# Residue Determinants of Predicted Minibinder Affinity for a Bacterial Copper Chaperone

The most distinctive residue of this target site is a cysteine exposed on a β-strand, with an isoleucine and then a glutamate directly after it in the sequence. The target is a copper chaperone from *Sphingomonas koreensis*, possibly one domain of a longer protein. Copper chaperones carry copper ions to partner proteins inside the cell. The binder is a helical minibinder of 79 residues. Every structure and every binding outcome described here is a computed prediction, and none has been measured.

The target sequence is: MVHFHIPDMTCGSCARAVIKAVQSVDPEACIETDPPARTVRVESVADVSALLAVLGEAGYPAERRPEATAG

The starting binder sequence is: SRREEERFYRNALRNLVDVAYDDGKSPDEIVDIVNRAVARIARRMRPSNEFLDELKELLREVASPEVYERVKAFIERLQ

Modelled complex:
Amino acid sequence: MVHFHIPDMTCGSCARAVIKAVQSVDPEACIETDPPARTVRVESVADVSALLAVLGEAGYPAERRPEATAG
Amino acid sequence: SRREEERFYRNALRNLVDVAYDDGKSPDEIVDIVNRAVARIARRMRPSNEFLDELKELLREVASPEVYERVKAFIERLQ
Repeated sequence: MVHFHIPDMTCGSCARAVIKAVQSVDPEACIETDPPARTVRVESVADVSALLAVLGEAGYPAERRPEATAG
Repeated sequence: SRREEERFYRNALRNLVDVAYDDGKSPDEIVDIVNRAVARIARRMRPSNEFLDELKELLREVASPEVYERVKAFIERLQ
């Protein structure tokens, strides 16, 4: 599970573009987006660096965030 | 937590379906995409029958009637 902050992901159509970018490297990735918070959670077999690269290339530069602690 | 895991997979499945329709996938392609995703979820988290019922309700809302009936049948085989 990897968490990203994506400042430019402001709406649902932006979120769909983010999902498509991730799917281009892992078609079976599980992806949850939260455009109001500008965050994305990804479960994928792809490397984090590959995910960051494809998101940047799609116009959605991403920053990996630490996973939220329980509580 | 189990509830957070269920929310994540439910939202991920919705996103997968929405993107597939947005891309103009055929009904057969969408059924295959959904069934593969549900099988992956089942392997990863061992869903309860209650959670599988929730996924069927979600799919009723977001998929066409043809696709829904086919993916519903697949999910019921897991139950």

The cysteine is target Cys30, followed by target Ile31 and Glu32. Target Arg41 and Glu43 lie on strand residues nearby, and target Met1 adds a hydrophobic edge. Two charged regions flank this centre. One is basic, formed by target Arg16 and Lys20 on a helix; the other is acidic, formed by target Asp26 and Glu28 in a loop.

In the starting model, helix 1 of the binder covers the centre. Binder Phe8 rests against target Met1, Cys30, Glu32, Arg41 and Glu43. Binder Tyr9 touches target Cys30 and hydrogen-bonds to target Glu43, while binder Ala12 sits against target Cys30 and Ile31. Binder Asp18, Asp22 and Asp23 form salt bridges with the basic helix. From binder helix 2, Arg40 pairs with target Glu28 and Arg44 with target Glu43. Each variant below is compared with the running best, which at first is this starting design.

## 1. I33R

This substitution replaces a hydrophobic side chain on binder helix 2 with a long, positively charged one. Binder Ile33 has no lasting contact with the target.

Think of I33R as a predicted upgrade to binding, and a plain one. The substitution is carried forward. The new binder Arg33 only grazes target Gln23, so the contacts explain little of the gain. The greater reach of arginine may contribute.

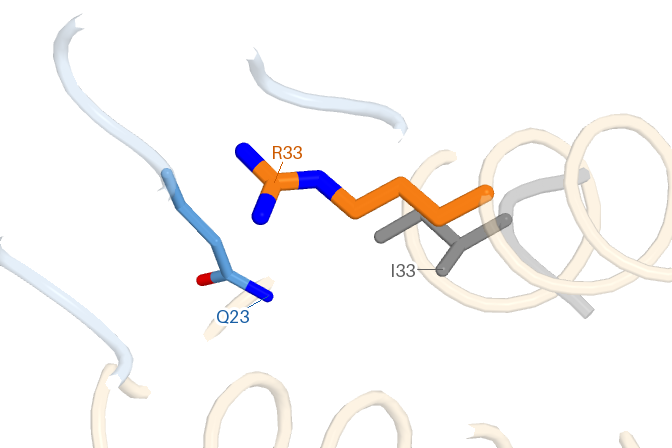
Close-up of I33R, with the old binder side chain in gray, the new one in orange and target Gln23 in blue. Throughout, dashed lines are the polar contacts of just the one model drawn; some don't hold up in repeat predictions, and the text doesn't count them.

## 2. A12G/D22E

Both substitutions lie on binder helix 1. Binder Ala12 rests on target Cys30 and Ile31, and binder Asp22 forms a salt bridge with target Arg16. A12G removes a methyl group; D22E keeps the negative charge on a longer side chain.

Against the target, the A12G/D22E variant is predicted to perform far worse than the running best, which stays as it was. Binder Gly12 keeps only marginal contact with target Cys30 and Ile31. Binder Glu22 lies against target Arg16 without the salt bridge, and binder Tyr9 loses its hydrogen bond to target Glu43. The lost charge pairing is a likely contributor, but the pair of edits cannot be separated here.

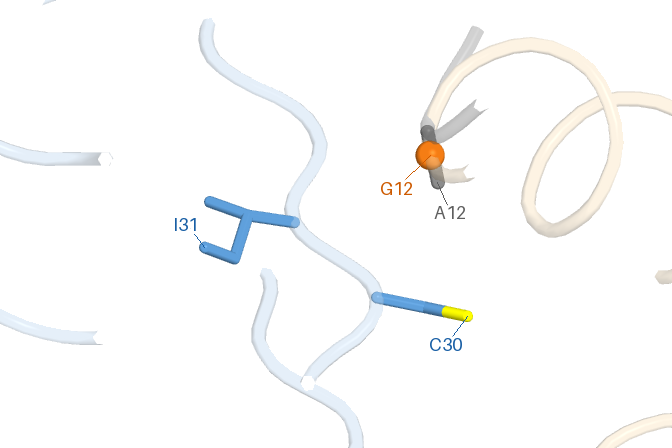
Close-up of A12G, with target Cys30 and Ile31 drawn.

## 3. F8N/Y9M

These neighbouring substitutions remove both aromatic rings from the centre of the interface. Binder Phe8 spans target Met1, Cys30, Glu32, Arg41 and Glu43. Binder Tyr9 touches target Cys30 and Glu43, and also hydrogen-bonds to the latter.

Binding of the target by this binder after F8N/Y9M deteriorates sharply, according to the prediction, and neither edit is kept. The model does not settle on a reliable binding arrangement, so no replacement contacts can be described. A probable reason is the loss of aromatic surface, since asparagine is small and polar and methionine has no ring.

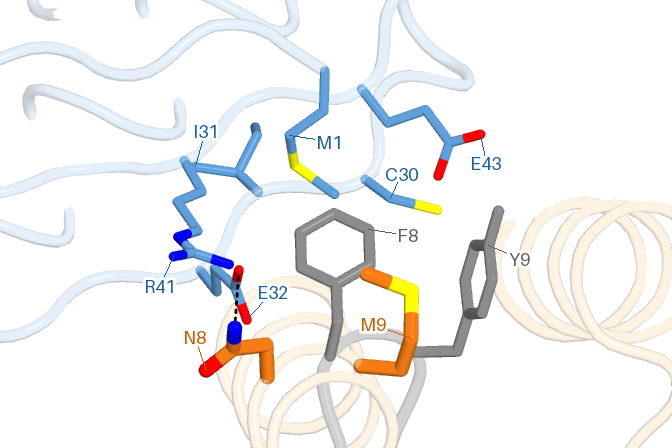
Close-up of F8N and Y9M, with target Met1, Cys30, Ile31, Glu32, Arg41 and Glu43 drawn.

## 4. D22E/R40Y

D22E returns, now beside a change on binder helix 2. Binder Asp22 pairs with target Arg16. Binder Arg40 forms a salt bridge with target Asp26, and its side chain hydrogen-bonds to the backbone of target Glu28. R40Y exchanges that charge for an aromatic ring with a hydroxyl group.

The predicted outcome for D22E/R40Y is no appreciable change in affinity, and the running best is retained. Binder Glu22 keeps the salt bridge with target Arg16. Binder Tyr40 gives up the acidic loop but reaches target Cys30 and Glu43, with a hydrogen bond to the glutamate; binder Arg44 loses its contact with target Glu43. The new contacts plausibly offset the lost ones.

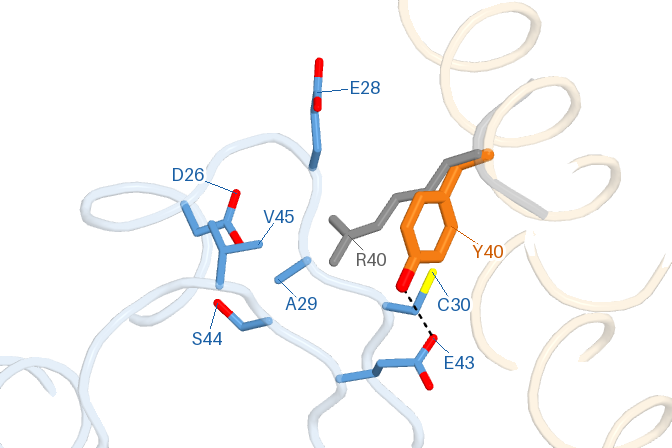
Close-up of R40Y, with target Asp26, Glu28, Ala29, Cys30, Glu43, Ser44 and Val45 drawn.

## 5. R7M/F8M/L16R/R40K

Four binder positions change together. Binder Arg7 lightly touches target Glu32, and binder Phe8 covers target Met1, Cys30 and the neighbouring strand residues. Binder Leu16 skims target Gln23, while binder Arg40 engages target Asp26 and the backbone of target Glu28.

Binding to the target after R7M/F8M/L16R/R40K is, tentatively, predicted to be strongly reduced, and the running best does not change. The modelled complex is too uncertain to assign new contacts. Loss of the aromatic ring at binder position 8 is one plausible cause, but no single edit can be blamed.

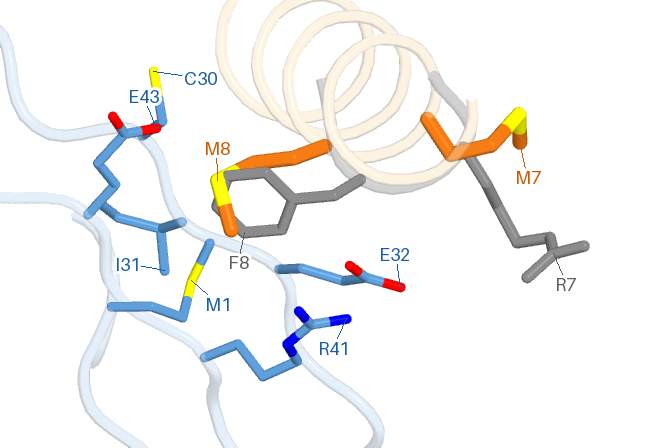
Close-up of R7M and F8M, with target Met1, Cys30, Ile31, Glu32, Arg41 and Glu43 drawn.

## 6. F8Y/A12V

Here the ring at binder position 8 stays and gains a hydroxyl group, while binder position 12 becomes bulkier. Binder Phe8 contacts target Met1, Cys30, Glu32, Arg41 and Glu43; binder Ala12 lies against target Cys30 and Ile31.

The F8Y/A12V variant's grip on the target is predicted to be looser than before, so both edits are set aside. Binder Tyr8 hydrogen-bonds to target Glu43 but no longer touches target Cys30. Binder Val12 keeps target Cys30 and loses target Ile31. Binder Tyr9 also loses contacts with target Cys30 and Glu43, and binder Arg40 its salt bridge with target Asp26. Added bulk at position 12 may disturb the fit, although the two edits are not separated here.

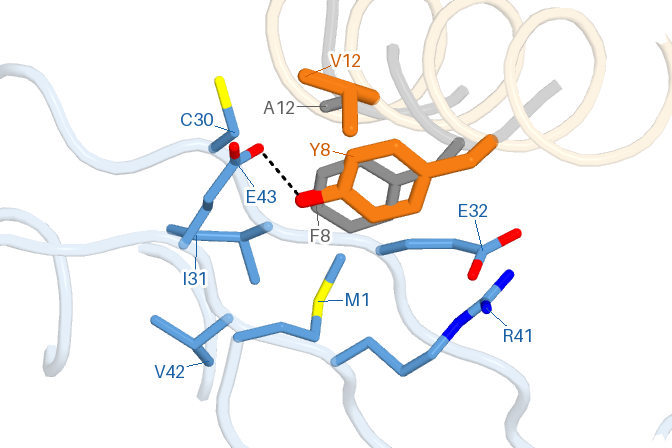
Close-up of F8Y and A12V, with target Met1, Cys30, Ile31, Glu32, Arg41, Val42 and Glu43 drawn.

## 7. A12V

This variant isolates the alanine-to-valine substitution. Binder Ala12 sits against target Cys30 and Ile31, and valine is larger but equally nonpolar.

Think of A12V as a large downgrade to binding, again by prediction; alanine remains. Binder Val12 still touches both target residues, so its own contacts do not show the problem. The losses are elsewhere: the hydrogen bond from binder Asn15 to the backbone of target Ile31, and the salt bridges of binder Arg36 with target Glu28 and binder Arg40 with target Asp26. The likely reason is size, with the larger side chain shifting its surroundings.

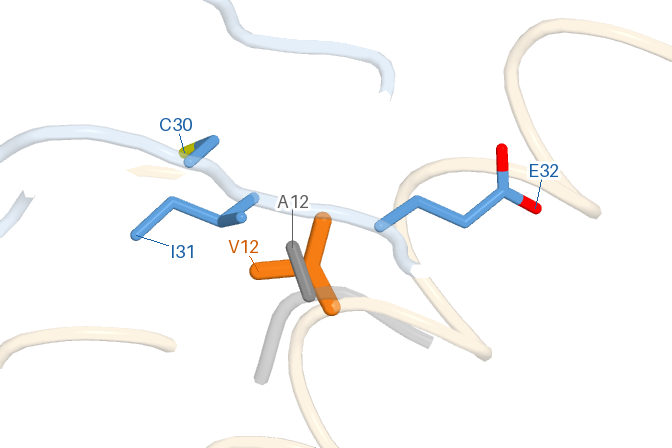
Close-up of A12V, with target Cys30, Ile31 and Glu32 drawn.

## 8. E4D/F8Y/N15D/D23P

All four substitutions are on binder helix 1. Binder Glu4 brushes target Ala70, and binder Phe8 covers the central strand residues. Binder Asn15 rests on target Ile19 and hydrogen-bonds to the backbone of target Ile31. Binder Asp23 forms a salt bridge with target Lys20.

Against the target, the E4D/F8Y/N15D/D23P variant is predicted to perform far worse than the running best, which again stands. No trustworthy bound arrangement emerges from the model. D23P removes a negative charge facing target Lys20 and places proline, a poor helix former, in a helix. That is a reasonable suspect, but the other three edits may contribute.

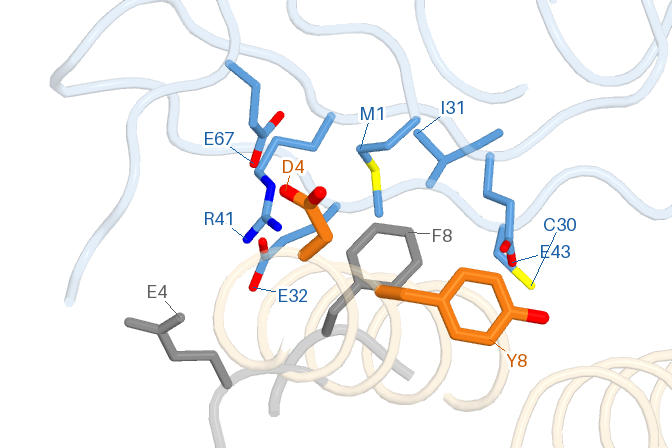
Close-up of F8Y and E4D, with the variant laid onto the earlier design's pose and target Met1, Cys30, Ile31, Glu32, Arg41, Glu43 and Glu67 drawn.

## 9. N11R/A12G/L16I/D22E

Two earlier substitutions, A12G and D22E, reappear with two new ones. Binder Asn11 touches and hydrogen-bonds to target Glu32. Binder Ala12 contacts target Cys30 and Ile31, binder Leu16 grazes target Gln23, and binder Asp22 pairs with target Arg16.

Binding of the target by this binder after N11R/A12G/L16I/D22E improves, according to the prediction. All four edits are carried forward. Binder Arg11 forms a salt bridge with target Glu32, binder Ile16 reaches target Glu28, and binder Glu22 pairs with both target Arg16 and Lys20. Binder Gly12 makes only slight contact, and the hydrogen bond from binder Tyr9 to target Glu43 is lost. The added charge pairing probably helps, though the gain belongs to the set and not to any one edit.

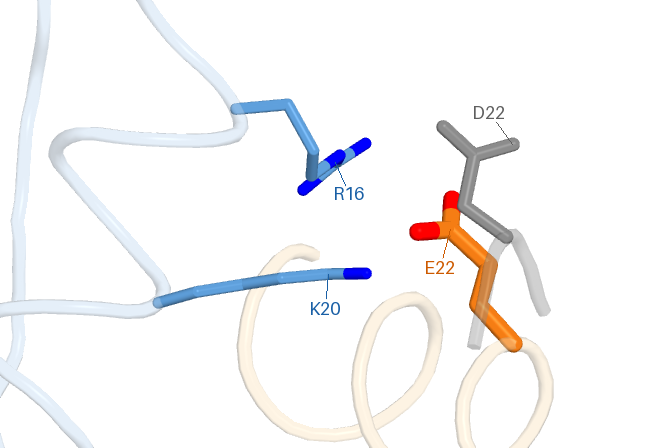
Close-up of D22E, with target Arg16 and Lys20 drawn.

## 10. A37S/R40N

Both positions are on binder helix 2, beside the acidic loop. Binder Ala37 lies against target Glu28. In the new running best, binder Arg40 forms salt bridges with target Asp26 and Glu28, hydrogen-bonds to the backbone of target Glu28, and also contacts target Val45.

The predicted outcome for A37S/R40N is a large loss of affinity, and neither edit is adopted. Binder Ser37 scarcely meets target Glu28, and binder Asn40 retains just one hydrogen bond to it. Contacts of binder Tyr9 with target Glu43 and binder Ile41 with target Cys30 also disappear. Asparagine is uncharged and cannot replace arginine's salt bridges, which likely matters here.

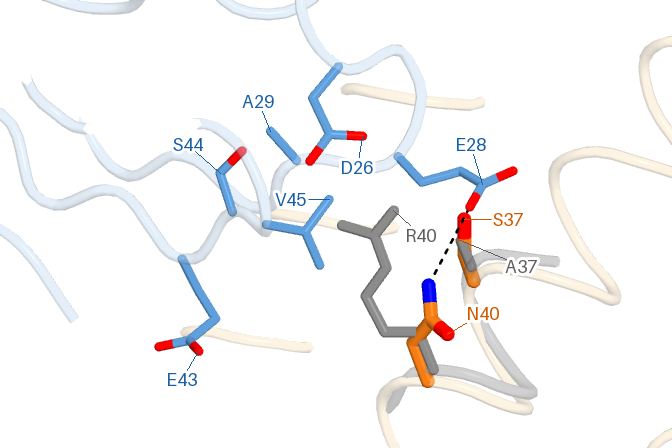
Close-up of A37S and R40N, with target Asp26, Glu28, Ala29, Glu43, Ser44 and Val45 drawn.

## 11. A37F/R40F

The same two binder positions now both receive phenylalanine. Binder Ala37 is a small neighbour of target Glu28, and binder Arg40 carries the charge that pairs with target Asp26 and Glu28.

Binding to the target after A37F/R40F is, tentatively, predicted to be much reduced; the running best is kept. The model gives no dependable placement from which to read contacts. Phenylalanine can supply neither a charge nor a side-chain hydrogen bond to the acidic loop, a plausible reason that leaves the share of A37F unknown.

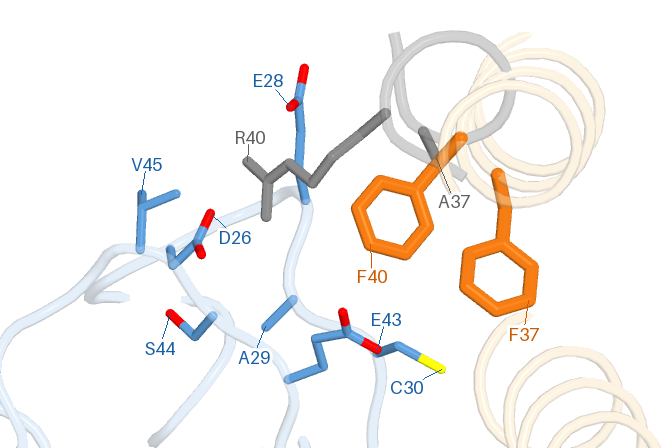
Close-up of A37F and R40F, with target Asp26, Glu28, Ala29, Cys30, Glu43, Ser44 and Val45 drawn.

## 12. G12L/D18E/R40M/R44F

This variant spans both binder helices. Binder Gly12 lightly touches target Cys30 and Ile31, and binder Asp18 pairs with target Arg16. Binder Arg40 holds target Asp26 and Glu28, and binder Arg44 forms a salt bridge with target Glu43.

The G12L/D18E/R40M/R44F variant's grip on the target is predicted to be far looser than before, and all four edits are dropped. Its modelled interface is not reliable enough to interpret. Two positive charges facing acidic target residues are gone, which probably hurts; the larger side chain at position 12 may add to the damage.

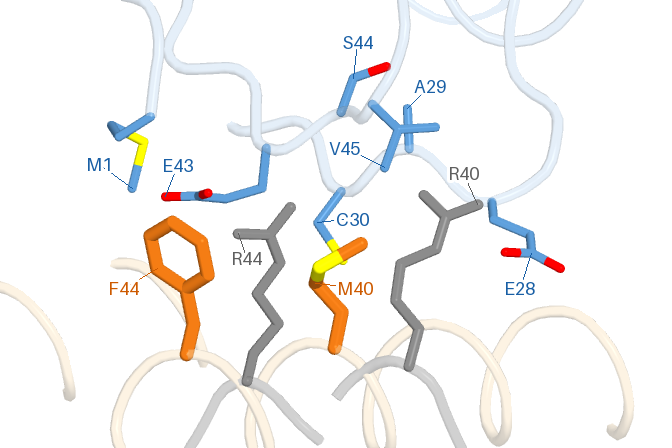
Close-up of R40M and R44F, with target Met1, Glu28, Ala29, Cys30, Glu43, Ser44 and Val45 drawn.

## 13. D53N

Binder Asp53 lies on helix 3 and has no lasting contact with the target. The substitution removes its negative charge while keeping a similar size.

Think of D53N as a neutral edit for binding, in the prediction; aspartate is retained. Binder Asn53 makes no lasting target contact either. Its absence from the interface is the simplest explanation.

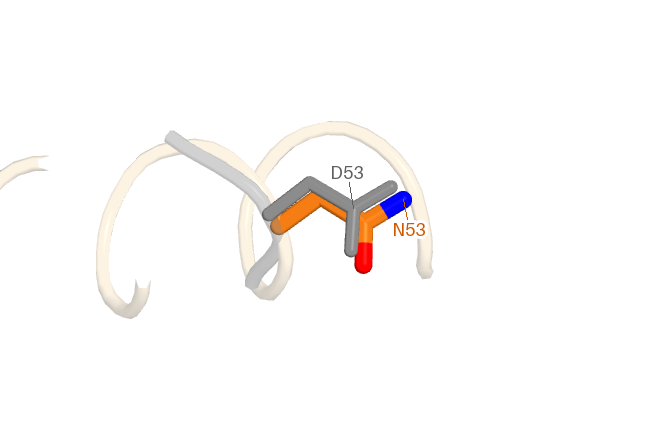
Close-up of D53N, with no target residue close enough to be drawn.

## 14. R11K/A37H

R11K exchanges one positively charged side chain for another at a position where binder Arg11 forms a salt bridge with target Glu32. A37H puts a larger, polar ring where binder Ala37 rests against target Glu28.

Against the target, the R11K/A37H variant is predicted to perform far worse than the running best, which remains in place. No confident arrangement is available to show what replaces the old contacts. Lysine keeps the positive charge, so charge alone does not account for the result, and the size of histidine at position 37 is only a possible factor.

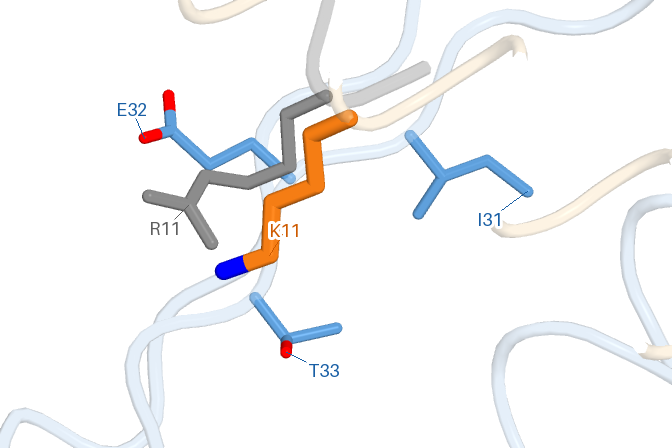
Close-up of R11K, with target Ile31, Glu32 and Thr33 drawn.

## 15. E22W

This single substitution replaces an acid with a large aromatic side chain. Binder Glu22 forms salt bridges with target Arg16 and Lys20.

Binding of the target by this binder after E22W deteriorates markedly, according to the prediction, so glutamate stays. Binder Trp22 lies against target Arg16 but has no charge to pair with it. Binder Val19 gains contact with target Ile19 and binder Asp23 with target Lys20, while binder Phe8 loses target Ile31. The missing negative charge is the likely reason, since the gained contacts do not compensate.

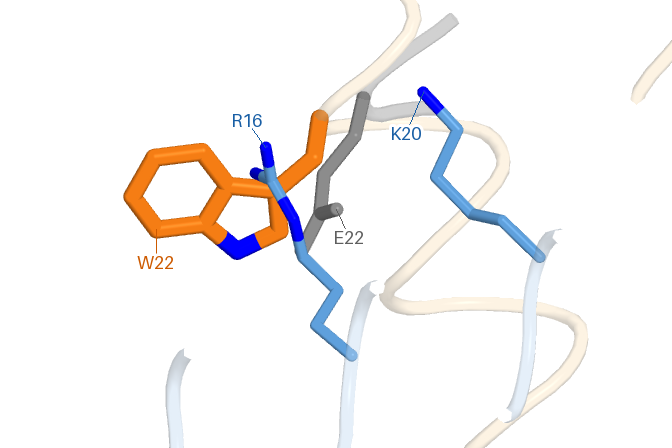
Close-up of E22W, with target Arg16 and Lys20 drawn.

## 16. E4S/E22Q

Here binder Glu22, still paired with target Arg16 and Lys20, becomes glutamine, which has a similar size but no charge. Binder Glu4, which lacks a lasting target contact, becomes serine.

The predicted outcome for E4S/E22Q is a loss of affinity, and the running best is unchanged. Binder Gln22 just brushes target Arg16, and binder Ser4 just brushes target Arg41. Loss of the charge at position 22 is the more likely cause, although E4S is not ruled out.

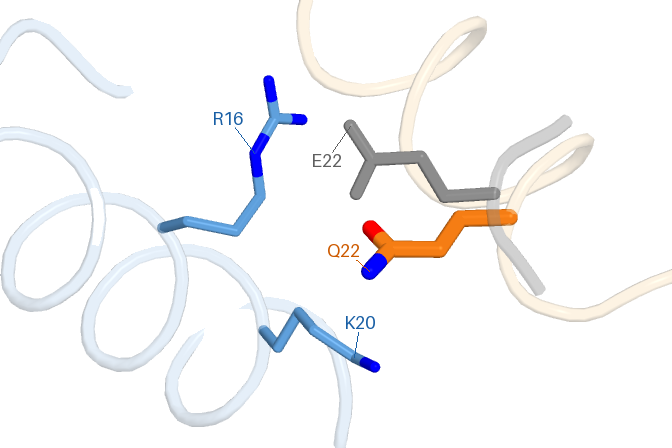
Close-up of E22Q, with target Arg16 and Lys20 drawn.

## 17. V19G/E22R/R36F/A37R

Binder Val19 contacts target Arg16, Lys20 and Gln23, next to the salt bridges made by binder Glu22. On binder helix 2, Arg36 and Ala37 both lie against target Glu28. The four substitutions remove a hydrophobic side chain, reverse a charge, and move a positive charge from position 36 to position 37.

Binding to the target after V19G/E22R/R36F/A37R is, tentatively, predicted to be greatly reduced, and none of the edits is retained. Binder Arg37 does gain a salt bridge with target Glu43 and a hydrogen bond to the backbone of target Glu28, and binder Phe36 stays against target Glu28. Binder Gly19, however, hardly reaches target Gln23. Binder Arg22 touches target Lys20 and hydrogen-bonds to target Gln23, and the salt bridges of binder Asp23 with target Lys20 and binder Arg40 with target Asp26 are lost. Placing a positive charge beside the basic helix is a likely fault, but not an isolated one.

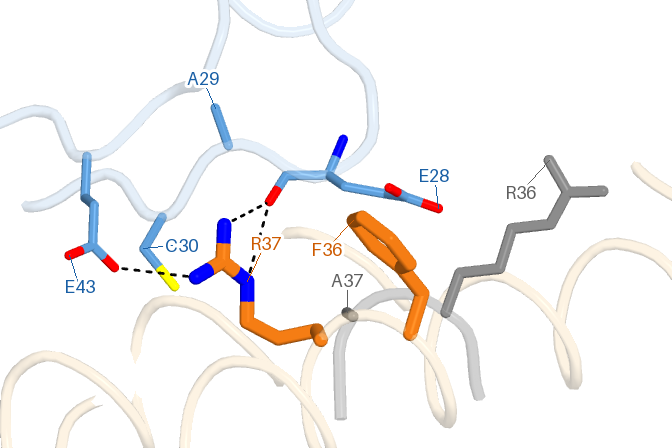
Close-up of R36F and A37R, with target Glu28, Ala29, Cys30 and Glu43 drawn.

## 18. E4V

Binder Glu4, near the start of helix 1, has no lasting target contact. This substitution replaces its charge with a small hydrophobic side chain.

The E4V variant's grip on the target is predicted to be no tighter or looser than before, and glutamate is kept. Binder Val4 makes only slight contact with target Arg41. A peripheral position with so little contact would be expected to tolerate the change.

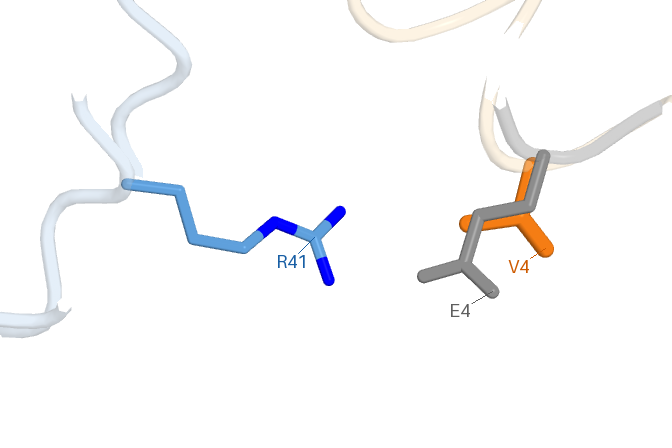
Close-up of E4V, with target Arg41 drawn.

## 19. E6L/D32R

Neither binder Glu6 on helix 1 nor binder Asp32 on helix 2 has a lasting contact with the target. E6L replaces a negative charge with a hydrophobic side chain, and D32R replaces a negative charge with a positive one.

Think of E6L/D32R as a predicted upgrade to binding, of plain size. Both edits are carried forward. Neither new side chain makes lasting contact with the target. Binder Tyr9 regains its hydrogen bond to target Glu43, but binder Arg7 comes near the like-charged target Arg41, and binder Ala37 and Ile41 lose contacts with target Glu28 and Cys30. These mixed changes do not explain the gain, and the two edits are not separated.

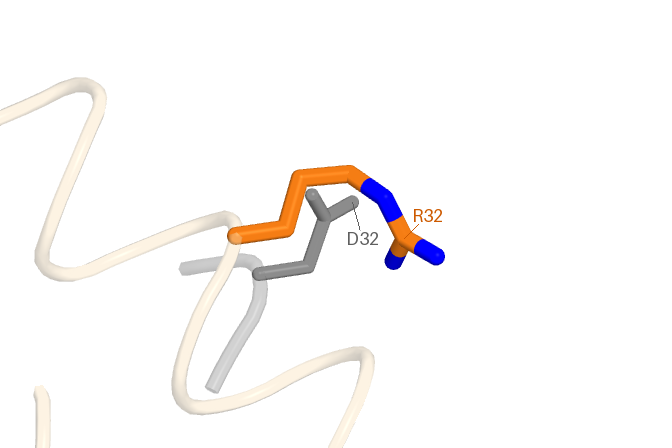
Close-up of D32R, with no target residue close enough to be drawn.

## The Best Design

The overall best is the design carrying E6L, N11R, A12G, L16I, D22E, D32R and I33R. It is predicted to bind far better than the starting design, and its modelled interface is confident. Whether it binds in reality is unknown.

The final binder sequence is: SRREELRFYRRGLRNIVDVAYEDGKSPDEIVRRVNRAVARIARRMRPSNEFLDELKELLREVASPEVYERVKAFIERLQ

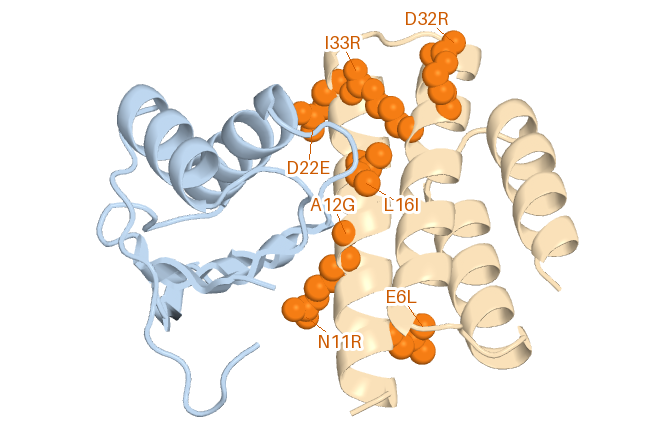
The whole final complex, with the target in pale blue, the binder in pale orange, and the side chains that differ from the start shown as orange spheres.

## What This Target Wants from a Binder

At the centre, the predictions favor an aromatic pair on binder helix 1. Phe8 covers target Met1, Cys30, Ile31 and the neighbouring strand residues, while Tyr9 adds a hydrogen bond to target Glu43. Every variant altering Phe8 is predicted to be weaker, even with tyrosine, but always alongside other edits. Binder position 12, beside this pair, favors a small residue. Valine alone is strongly unfavorable; glycine appears in both a losing and a winning combination.

Facing the basic helix, the clearest need is an acid at binder position 22. Aspartate and glutamate both serve, and glutamate reaches target Arg16 and Lys20 in the best design. Tryptophan alone is costly, and the combinations with glutamine or arginine also lose. Binder Val19 supplies nonpolar contact nearby, and binder Asn15 hydrogen-bonds to the backbone of target Ile31.

Facing the acidic residues, the predictions favor arginine: position 11 for target Glu32, position 40 for target Asp26 and Glu28, and position 44 for target Glu43. This advice is less certain, because none of these positions is tested alone. Tyrosine at position 40 is tolerated in one combination, whereas asparagine, phenylalanine, methionine and lysine occur only in losing ones. At position 37, all the replacements for alanine occur in losing combinations, so keeping it small and nonpolar is the cautious choice.

Away from the main contacts, I33R helps on its own, and E6L/D32R helps as a pair for reasons the contacts leave open. E4V and D53N change little. The predictions therefore favor preserving the aromatic centre and matching each charged region with its opposite, while avoiding added bulk at position 12 and the loss of negative charge at position 22.